# A minibinder against an alphaproteobacterial RNA 2',3'-cyclic phosphodiesterase

The surface covered by the binder on this RNA 2',3'-cyclic phosphodiesterase from Alphaproteobacteria consisted of strands bordered by loops. The strands displayed a mix of hydrophobic, polar and basic side chains, and the loops carried several arginines.

Target sequence: MRTFIALDLPEETREQLSDLQGLLRVGRHVPEENLHLTLSFLGEQPLPALEALHEVLCDLPPREVVLRLSGLDILGSRQPKLLFIRAERSGPLAALRREVLTAVRLAGIELPRTRFRPHVTLARFSRDMEERDAAHLGRFLQTHGDRALPEVVAEQVTLYQSVLREDGARYDPLASYPLVPMAGET

Starting sequence of the 88-residue minibinder: GLEELAKMSDEEVLEYLLKNIEKFTKSEKKEYAGIVEELAPKVKNPGISYIYSAMIDLLGLEPEDPEFYEILEVIEEELKKVREERNQ

The predicted pose of the binder on its target:
């Protein structure tokens, strides 16, 4: 099962990102419901390992994580592949990621050390762009590349399954873990 | 090597690379990136050409980089589309 752990975006942040996506008229937008900030990619994992991981993540302590999304960029050396917005690598966000990686290790899942470059992917590109499309992308980045969103508090972490379908990748939530205490637990 | 991959079809090359990409050493990644750079100008199918471009990006990443699996998804989506176009 191909899986990853992500920080879910609050509804207002997804709406703001969707509005920003609406100004981009090239490529394929990541659907609003799929917008996320990856904390750890797990790759293919057997169900017993994911069950063990779930048990550890259930004990993930609540933590206030403020998300600061600003700055657009692209990845693709010859042709654009991805458009994304960067997230500030704050102390609390980095600490949350370290706790997630500890839970992964306690579940018996071995991952090599990785760089943490927090971001939210907004669009994907699948083929050579026409000259007018490339010009539009260039103007979009020139106009909006320094866009900063209002700060927001992250609400939960989710373990996702990634499934390739006819209409693209779909991210199915397997379990979610609140970062804010649930009602009646305080 | 280049000799073996040069005898293969584009899809055979891509399947080989995708099957082994997570296991390649840094030296192998550099070697295969060079091979793909030599193969890419000969490609006539625009979808395959784009996939080779994305494969070069993938070979420059580590599986632990967050972009690795995003680029892998781009490749898988485009390859599926190319196969469907050939079957129509």
């Amino acid at each position: 099962m191909r899986t990853f752990i992500a920080l879910d975006l609050p509804e207002e942040t997804r709406e703001q990102l969707s509005d920003l996506q609406g100004l981009l008229r090239v490529g394929r937008h990541v659907p609003e419901e799929n917008l996320h900030l990856t904390l750890s990619f797990l790759g293919e994992q057997p169900l017993p390992a994911l069950e063990a991981l779930h048990e550890v993540l259930c004990d993930l302590p609540p933590r206030e994580v403020v998300l600061r999304l600003s700055g657009l960029d692209i990845l693709g050396s010859r042709q654009p592949k991805l458009l994304f917005i960067r997230a500030e690598r704050s102390g609390p966000l980095a600490a949350l990621r370290r706790e997630v990686l500890t839970a992964v290790r306690l579940a018996g899942i071995e991952l090599p050390r990785t760089r943490f470059r927090p971001h939210v992917t907004l669009a994907r590109f699948s083929r050579d762009m026409e000259e007018r499309d490339a010009a539009h992308l260039g103007r979009f980045l020139q106009t909006h590349g320094d866009r900063a969103l209002p700060e927001v508090v992250a609400e939960q972490v989710t373990l996702y399954q990634s499934v390739l379908r006819e209409d693209g990748a779909r991210y199915d939530p397997l379990a979610s873990y609140p970062l804010v205490p649930m009602a009646g637990e305080t | 090597g280049l000799e073996e991959l040069a005898k293969m079809s584009d899809e055979e090359v891509l399947e080989y690379l995708l099957k082994n990409i997570e296991k390649f050493t840094k030296s192998e990644k550099k070697e295969y990136a060079g091979i793909v750079e030599e193969l890419a100008p000969k490609v006539k199918n625009p979808g395959i050409s784009y996939i080779y471009s994305a494969m070069i990006d993938l070979l420059g990443l580590e599986p632990e980089d967050p972009e690795f699996y995003e680029i892998l998804e781009v490749i898988e989506e485009e390859l599926k589309k190319v196969r469907e176009e050939r079957n129509q």

The binder met this surface mainly through helices 4 and 5 and the loop between them, with helix 3 at the edge. All structures, and all verdicts on whether a replacement strengthened, weakened or maintained binding, came from computation rather than measurement. Each step was made on the best design so far and compared with it.

## Helix 5 against the target's loops and strands

Step 1, E78R in helix 5, was predicted to impair binding severely. The binder's E78 had rested against target R127 and formed a salt bridge with it, whereas the variant could not be placed reliably on the target. Reversing the charge probably turned an attraction into repulsion between arginines.

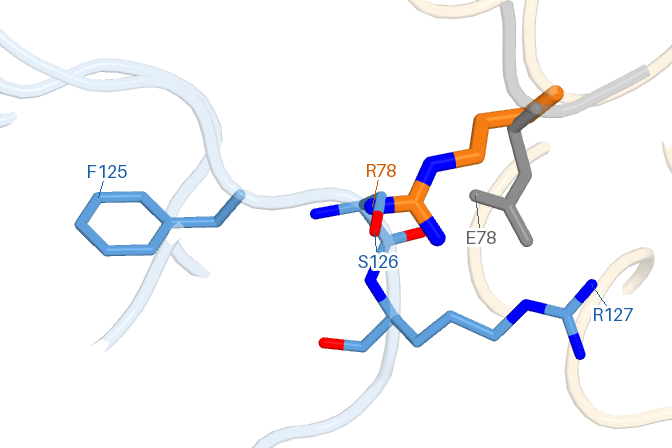
Binder replacement E78R, laid onto the earlier design's pose, with the old side chain in gray, the new one in orange and target F125, S126 and R127 in blue. Here and below, any dashes link polar atoms that lie close in one sampled model; the discussion ignores those that don't recur across predictions.

Step 2, I71E in the same helix, brought a large predicted loss. The isoleucine had nestled against target L75, K81 and L82, and no dependable binding arrangement emerged with glutamate. The likely cost was burying a charge against leucines, which the nearby lysine apparently could not offset.

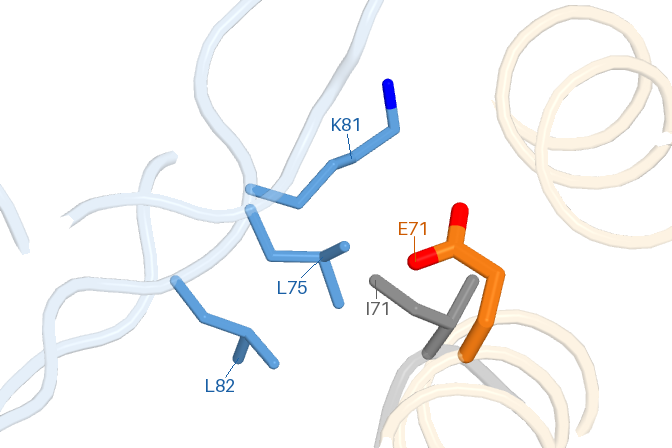
Binder replacement I71E with target L75, K81 and L82.

## Helices 3 and 4 and their neighbors on helix 5

In step 3, E37K in helix 3 left predicted binding about the same and was not kept. The glutamate had formed a salt bridge with target R78, while the lysine found no lasting partner. That bridge seemed dispensable, perhaps because water competes well for charges at the edge of an interface.

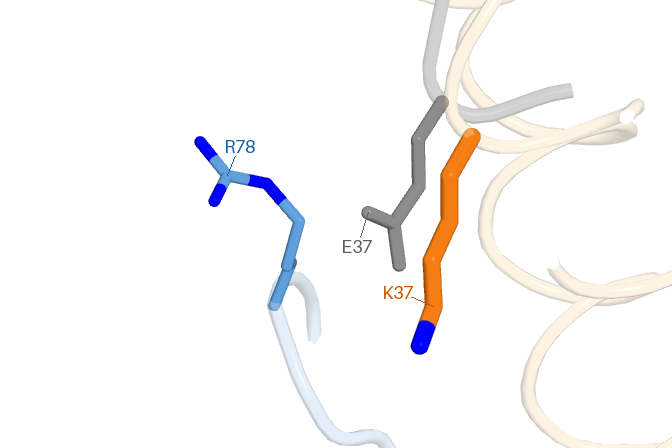
Binder replacement E37K with target R78.

Step 4, S53L/E73I, was predicted to impair binding. In helix 4, S53 had hydrogen-bonded to target K81. In helix 5, E73 had lain against target R124 in a salt bridge and hydrogen-bonded to target S162. Neither hydrophobic replacement could supply such polar bonds, but the variant's placement was uncertain and the loss could not be assigned to either alone.

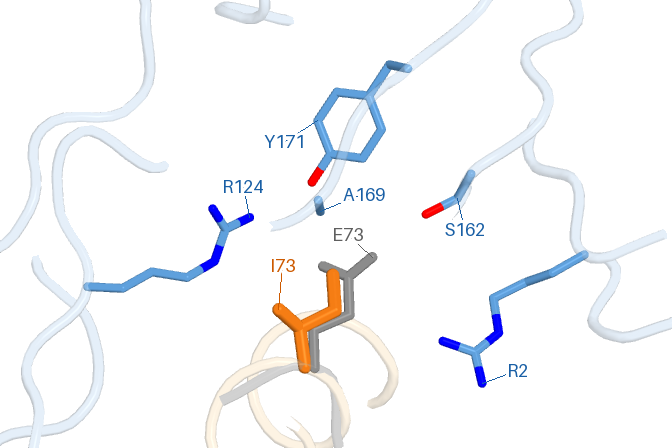
Binder replacement E73I with target R2, R124, S162, A169 and Y171.

Step 5 combined Y50D/S53Y in helix 4 and gave a predicted loss. The binder's Y50 had fitted against target Q79, K81, S126 and R127, with hydrogen bonds to the backbone of target P80 and F125. Aspartate was probably too short to fill that space, and tyrosine may have crowded the spot where S53 had bonded to target K81. With no trustworthy model of the complex, both explanations remained open.

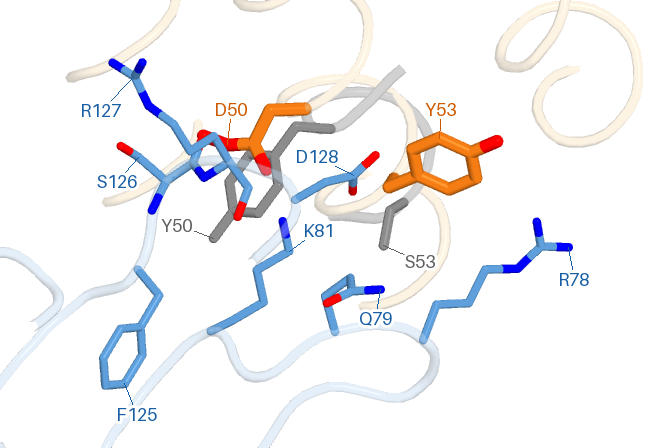
Binder replacements Y50D/S53Y with target residues including Q79, K81, F125 and R127.

Step 6, E37M/K81R, made no appreciable difference to predicted binding and was set aside. Methionine in helix 3 gave up the salt bridge and only grazed target R78. The binder's own K81, in helix 5, had scarcely reached target R127. As arginine it lay against that like-charged residue and formed a salt bridge with target D128, so attraction and repulsion may have cancelled.

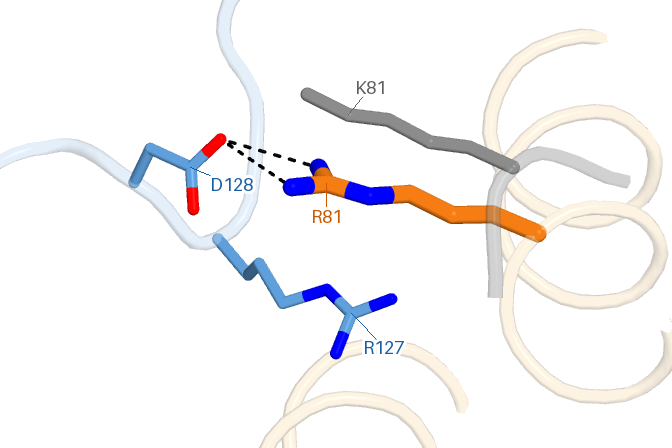
Binder replacement K81R with target R127 and D128.

With E73Q in step 7, predicted binding was essentially unchanged, and the starting design remained the best so far. Glutamine exchanged the contacts with target R124 and S162 for a hydrogen bond to target Y171. This helix 5 position appeared not to need a charge when a similarly sized polar side chain took its place.

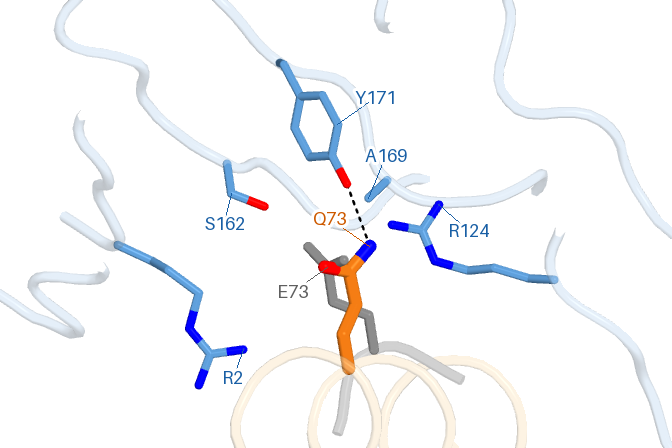
Binder replacement E73Q with target residues including R124, S162 and Y171.

## The connecting loop and the interface margins

Step 8, E64G in the loop before helix 5, was predicted to improve binding and was carried forward. The glutamate had leaned on target P112 and T114, while glycine merely brushed those residues and target F41. The contacts did not explain the gain, though glycine's backbone freedom may have let the loop settle more comfortably.

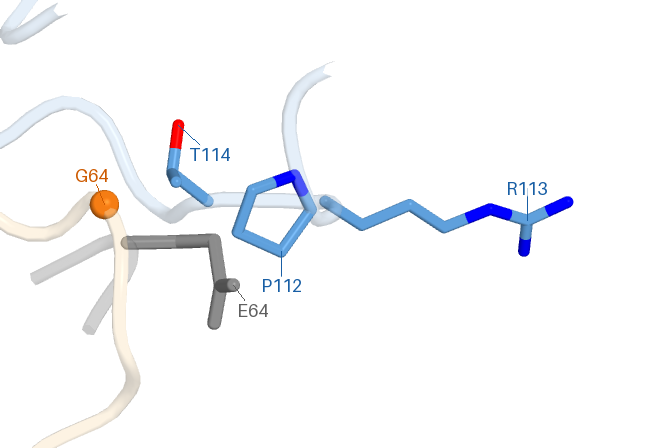
Binder replacement E64G with target P112, R113 and T114.

Step 9, E85Q near the end of helix 5, produced a predicted loss. A salt bridge to target R127 dwindled to a glancing contact. In addition, binder E73 no longer lay against target R124, nor binder E78 against target R127. Since glutamine is close to glutamate in size, the charge probably helped hold this end of the helix down.

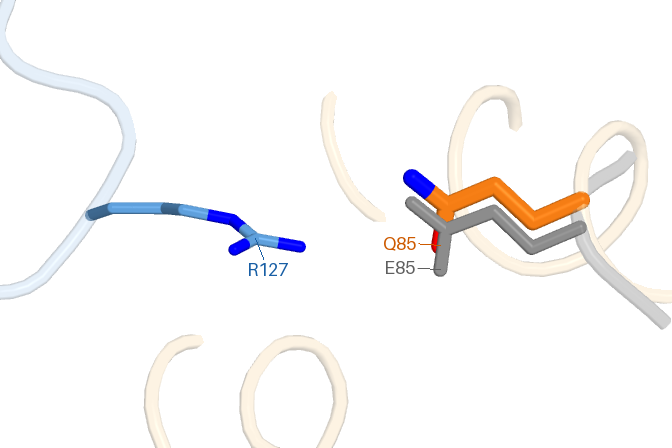
Binder replacement E85Q with target R127.

In step 10, A40I/Y69F yielded a predicted gain, and both replacements joined E64G. In helix 3, A40 had made no persistent contact, whereas isoleucine reached target R78. In helix 5, Y69 had sat against target F41, and phenylalanine kept that contact while adding target R2 and S162. Better nonpolar packing at either site could have accounted for the result.

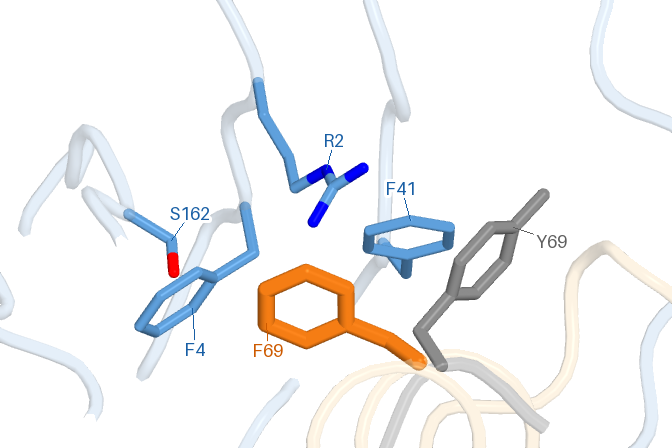
Binder replacement Y69F with target R2, F4, F41 and S162.

## The strand-facing side of helix 5

Step 11, E70D/V82M, was predicted to impair binding. Like the glutamate before it, D70 touched target L82 and hydrogen-bonded to target H119 and T121, while binder residue 82 still only skimmed target R127. Elsewhere, binder D65 lost its bonds to target R115 and binder E77 its salt bridge to target R124, although new packing appeared against target T114, F41 and Y171. The shorter aspartate may have shifted the helix to keep its partners, but its effect was not isolated.

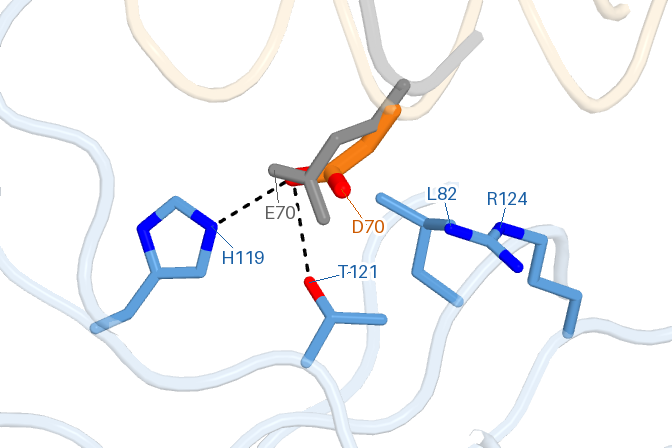
Binder replacement E70D with target L82, H119, T121 and R124.

Step 12 introduced E67P near the start of helix 5, with a predicted loss. Proline preserved the packing against target L75 and H119 but could not form the salt bridge to target R117. Binder D65 gained contact with target T114 while releasing R115, and binder Y50 lost its hydrogen bond to target P80. Both the missing charge and proline's rigid backbone may have contributed.

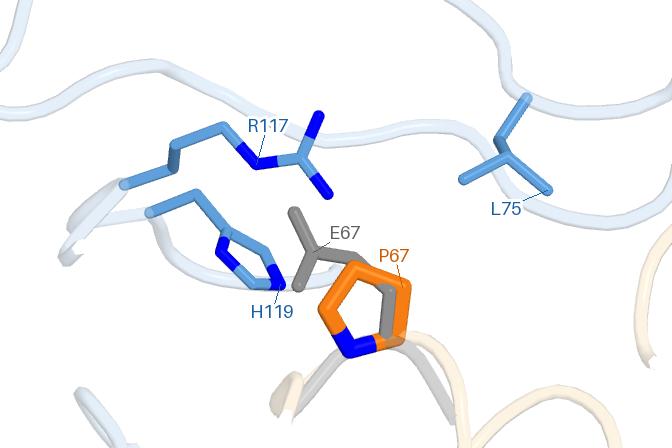
Binder replacement E67P with target L75, R117 and H119.

E76Q, in step 13, was predicted to impair binding. The salt bridge to target R2 became a hydrogen bond. Binder D65 again traded target R115 for T114, and binder D57 picked up target L75. A neutral amide was probably a poorer partner for the arginine than a carboxylate.

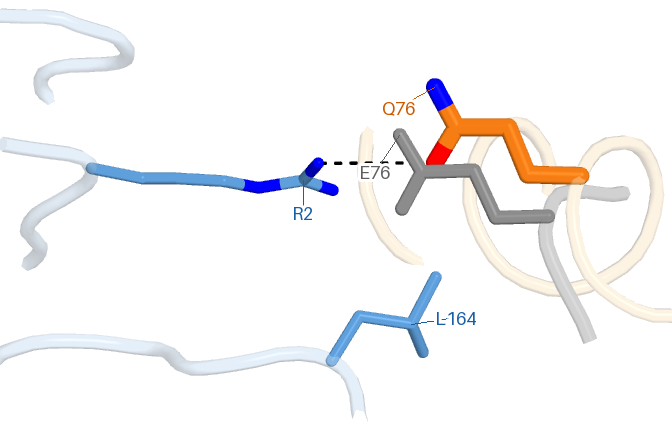
Binder replacement E76Q with target R2 and L164.

Step 14, S53Q/E73F, led to a large predicted loss. In helix 4, Q53 stayed against target R78 but lacked the serine's hydrogen bonds to target Q79 and K81. F73 lay against target R124, L164, G168 and A169, giving up the salt bridge to R124 and hydrogen bonds to target S162 and Y171. Despite added packing elsewhere, binder E70 lost its hydrogen bonds to target H119 and T121, as did binder D65 to the backbone of target R115. Extra bulk at either position may have displaced this polar network.

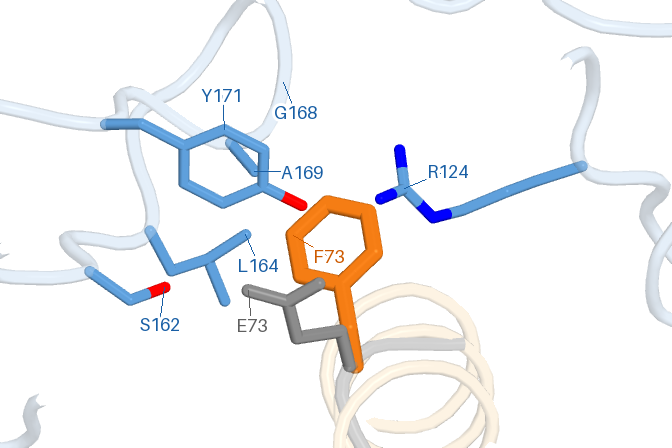
Binder replacement E73F with target R124, S162, L164, G168, A169 and Y171.

Step 15, P66A at the start of helix 5, was predicted to improve binding and was kept. Alanine rested on target T38 just as proline had, so the contacts offered no explanation. A less constrained backbone beside the loop was one possible cause.

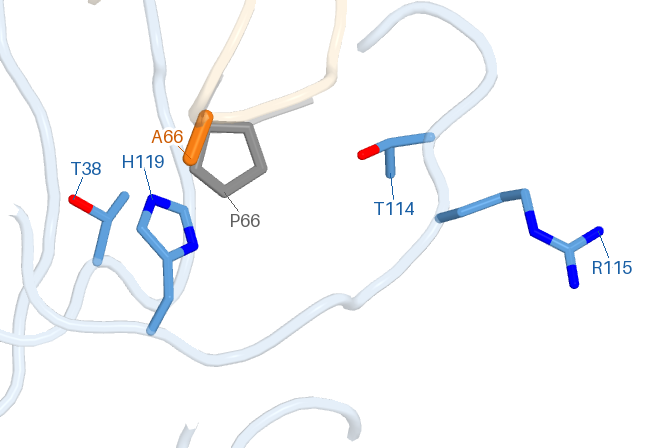
Binder replacement P66A with target T38, T114, R115 and H119.

In step 16, F69Q left predicted binding about level and was not adopted. Glutamine maintained the contact with target F41 but not with target R2. An aromatic ring therefore seemed unnecessary at this helix 5 position.

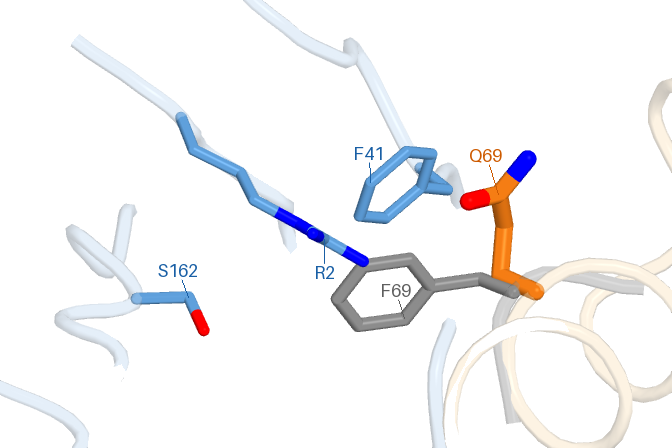
Binder replacement F69Q with target R2, F41 and S162.

## The interface as a whole

The best design overall carried A40I/E64G/P66A/Y69F. It showed a large predicted gain over the start, and its interface was modelled with confidence.

Its sequence was: GLEELAKMSDEEVLEYLLKNIEKFTKSEKKEYAGIVEELIPKVKNPGISYIYSAMIDLLGLEPGDAEFFEILEVIEEELKKVREERNQ

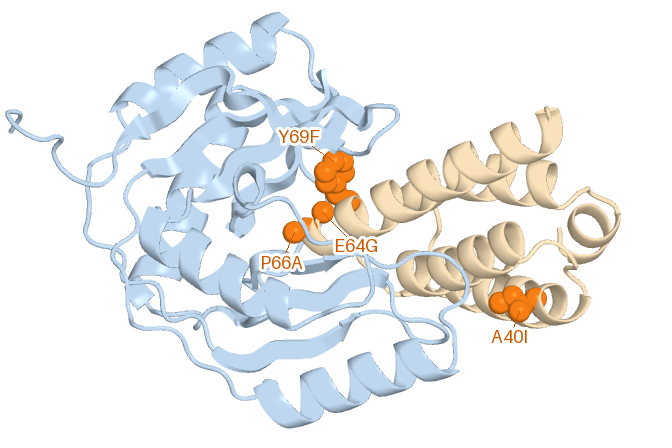
The whole final complex, with the target in pale blue, the binder in pale orange and side chains that differ from the start as orange spheres.

The predictions favored an acidic helix 5 matched to the target's arginines: binder E78 and E85 for target R127, binder E76 for target R2, and probably binder E67 for target R117. They also favored hydrophobic I71 against target L75 and L82. The binder's aromatic Y50, small polar S53 and full-length E70 looked worth preserving, though each was changed only in a pair. Binder D57, D65 and E77 formed salt bridges but were never varied.

Around this core, the predictions favored small residues at binder positions 64 and 66, and I40 together with F69. Position 37 tolerated lysine or methionine, and positions 69 and 73 accepted glutamine. They argued against a positive charge at 78, an acid at 71, neutral amides at 76 or 85, proline at the start of helix 5, and a larger residue at 53 combined with a hydrophobic one at 73.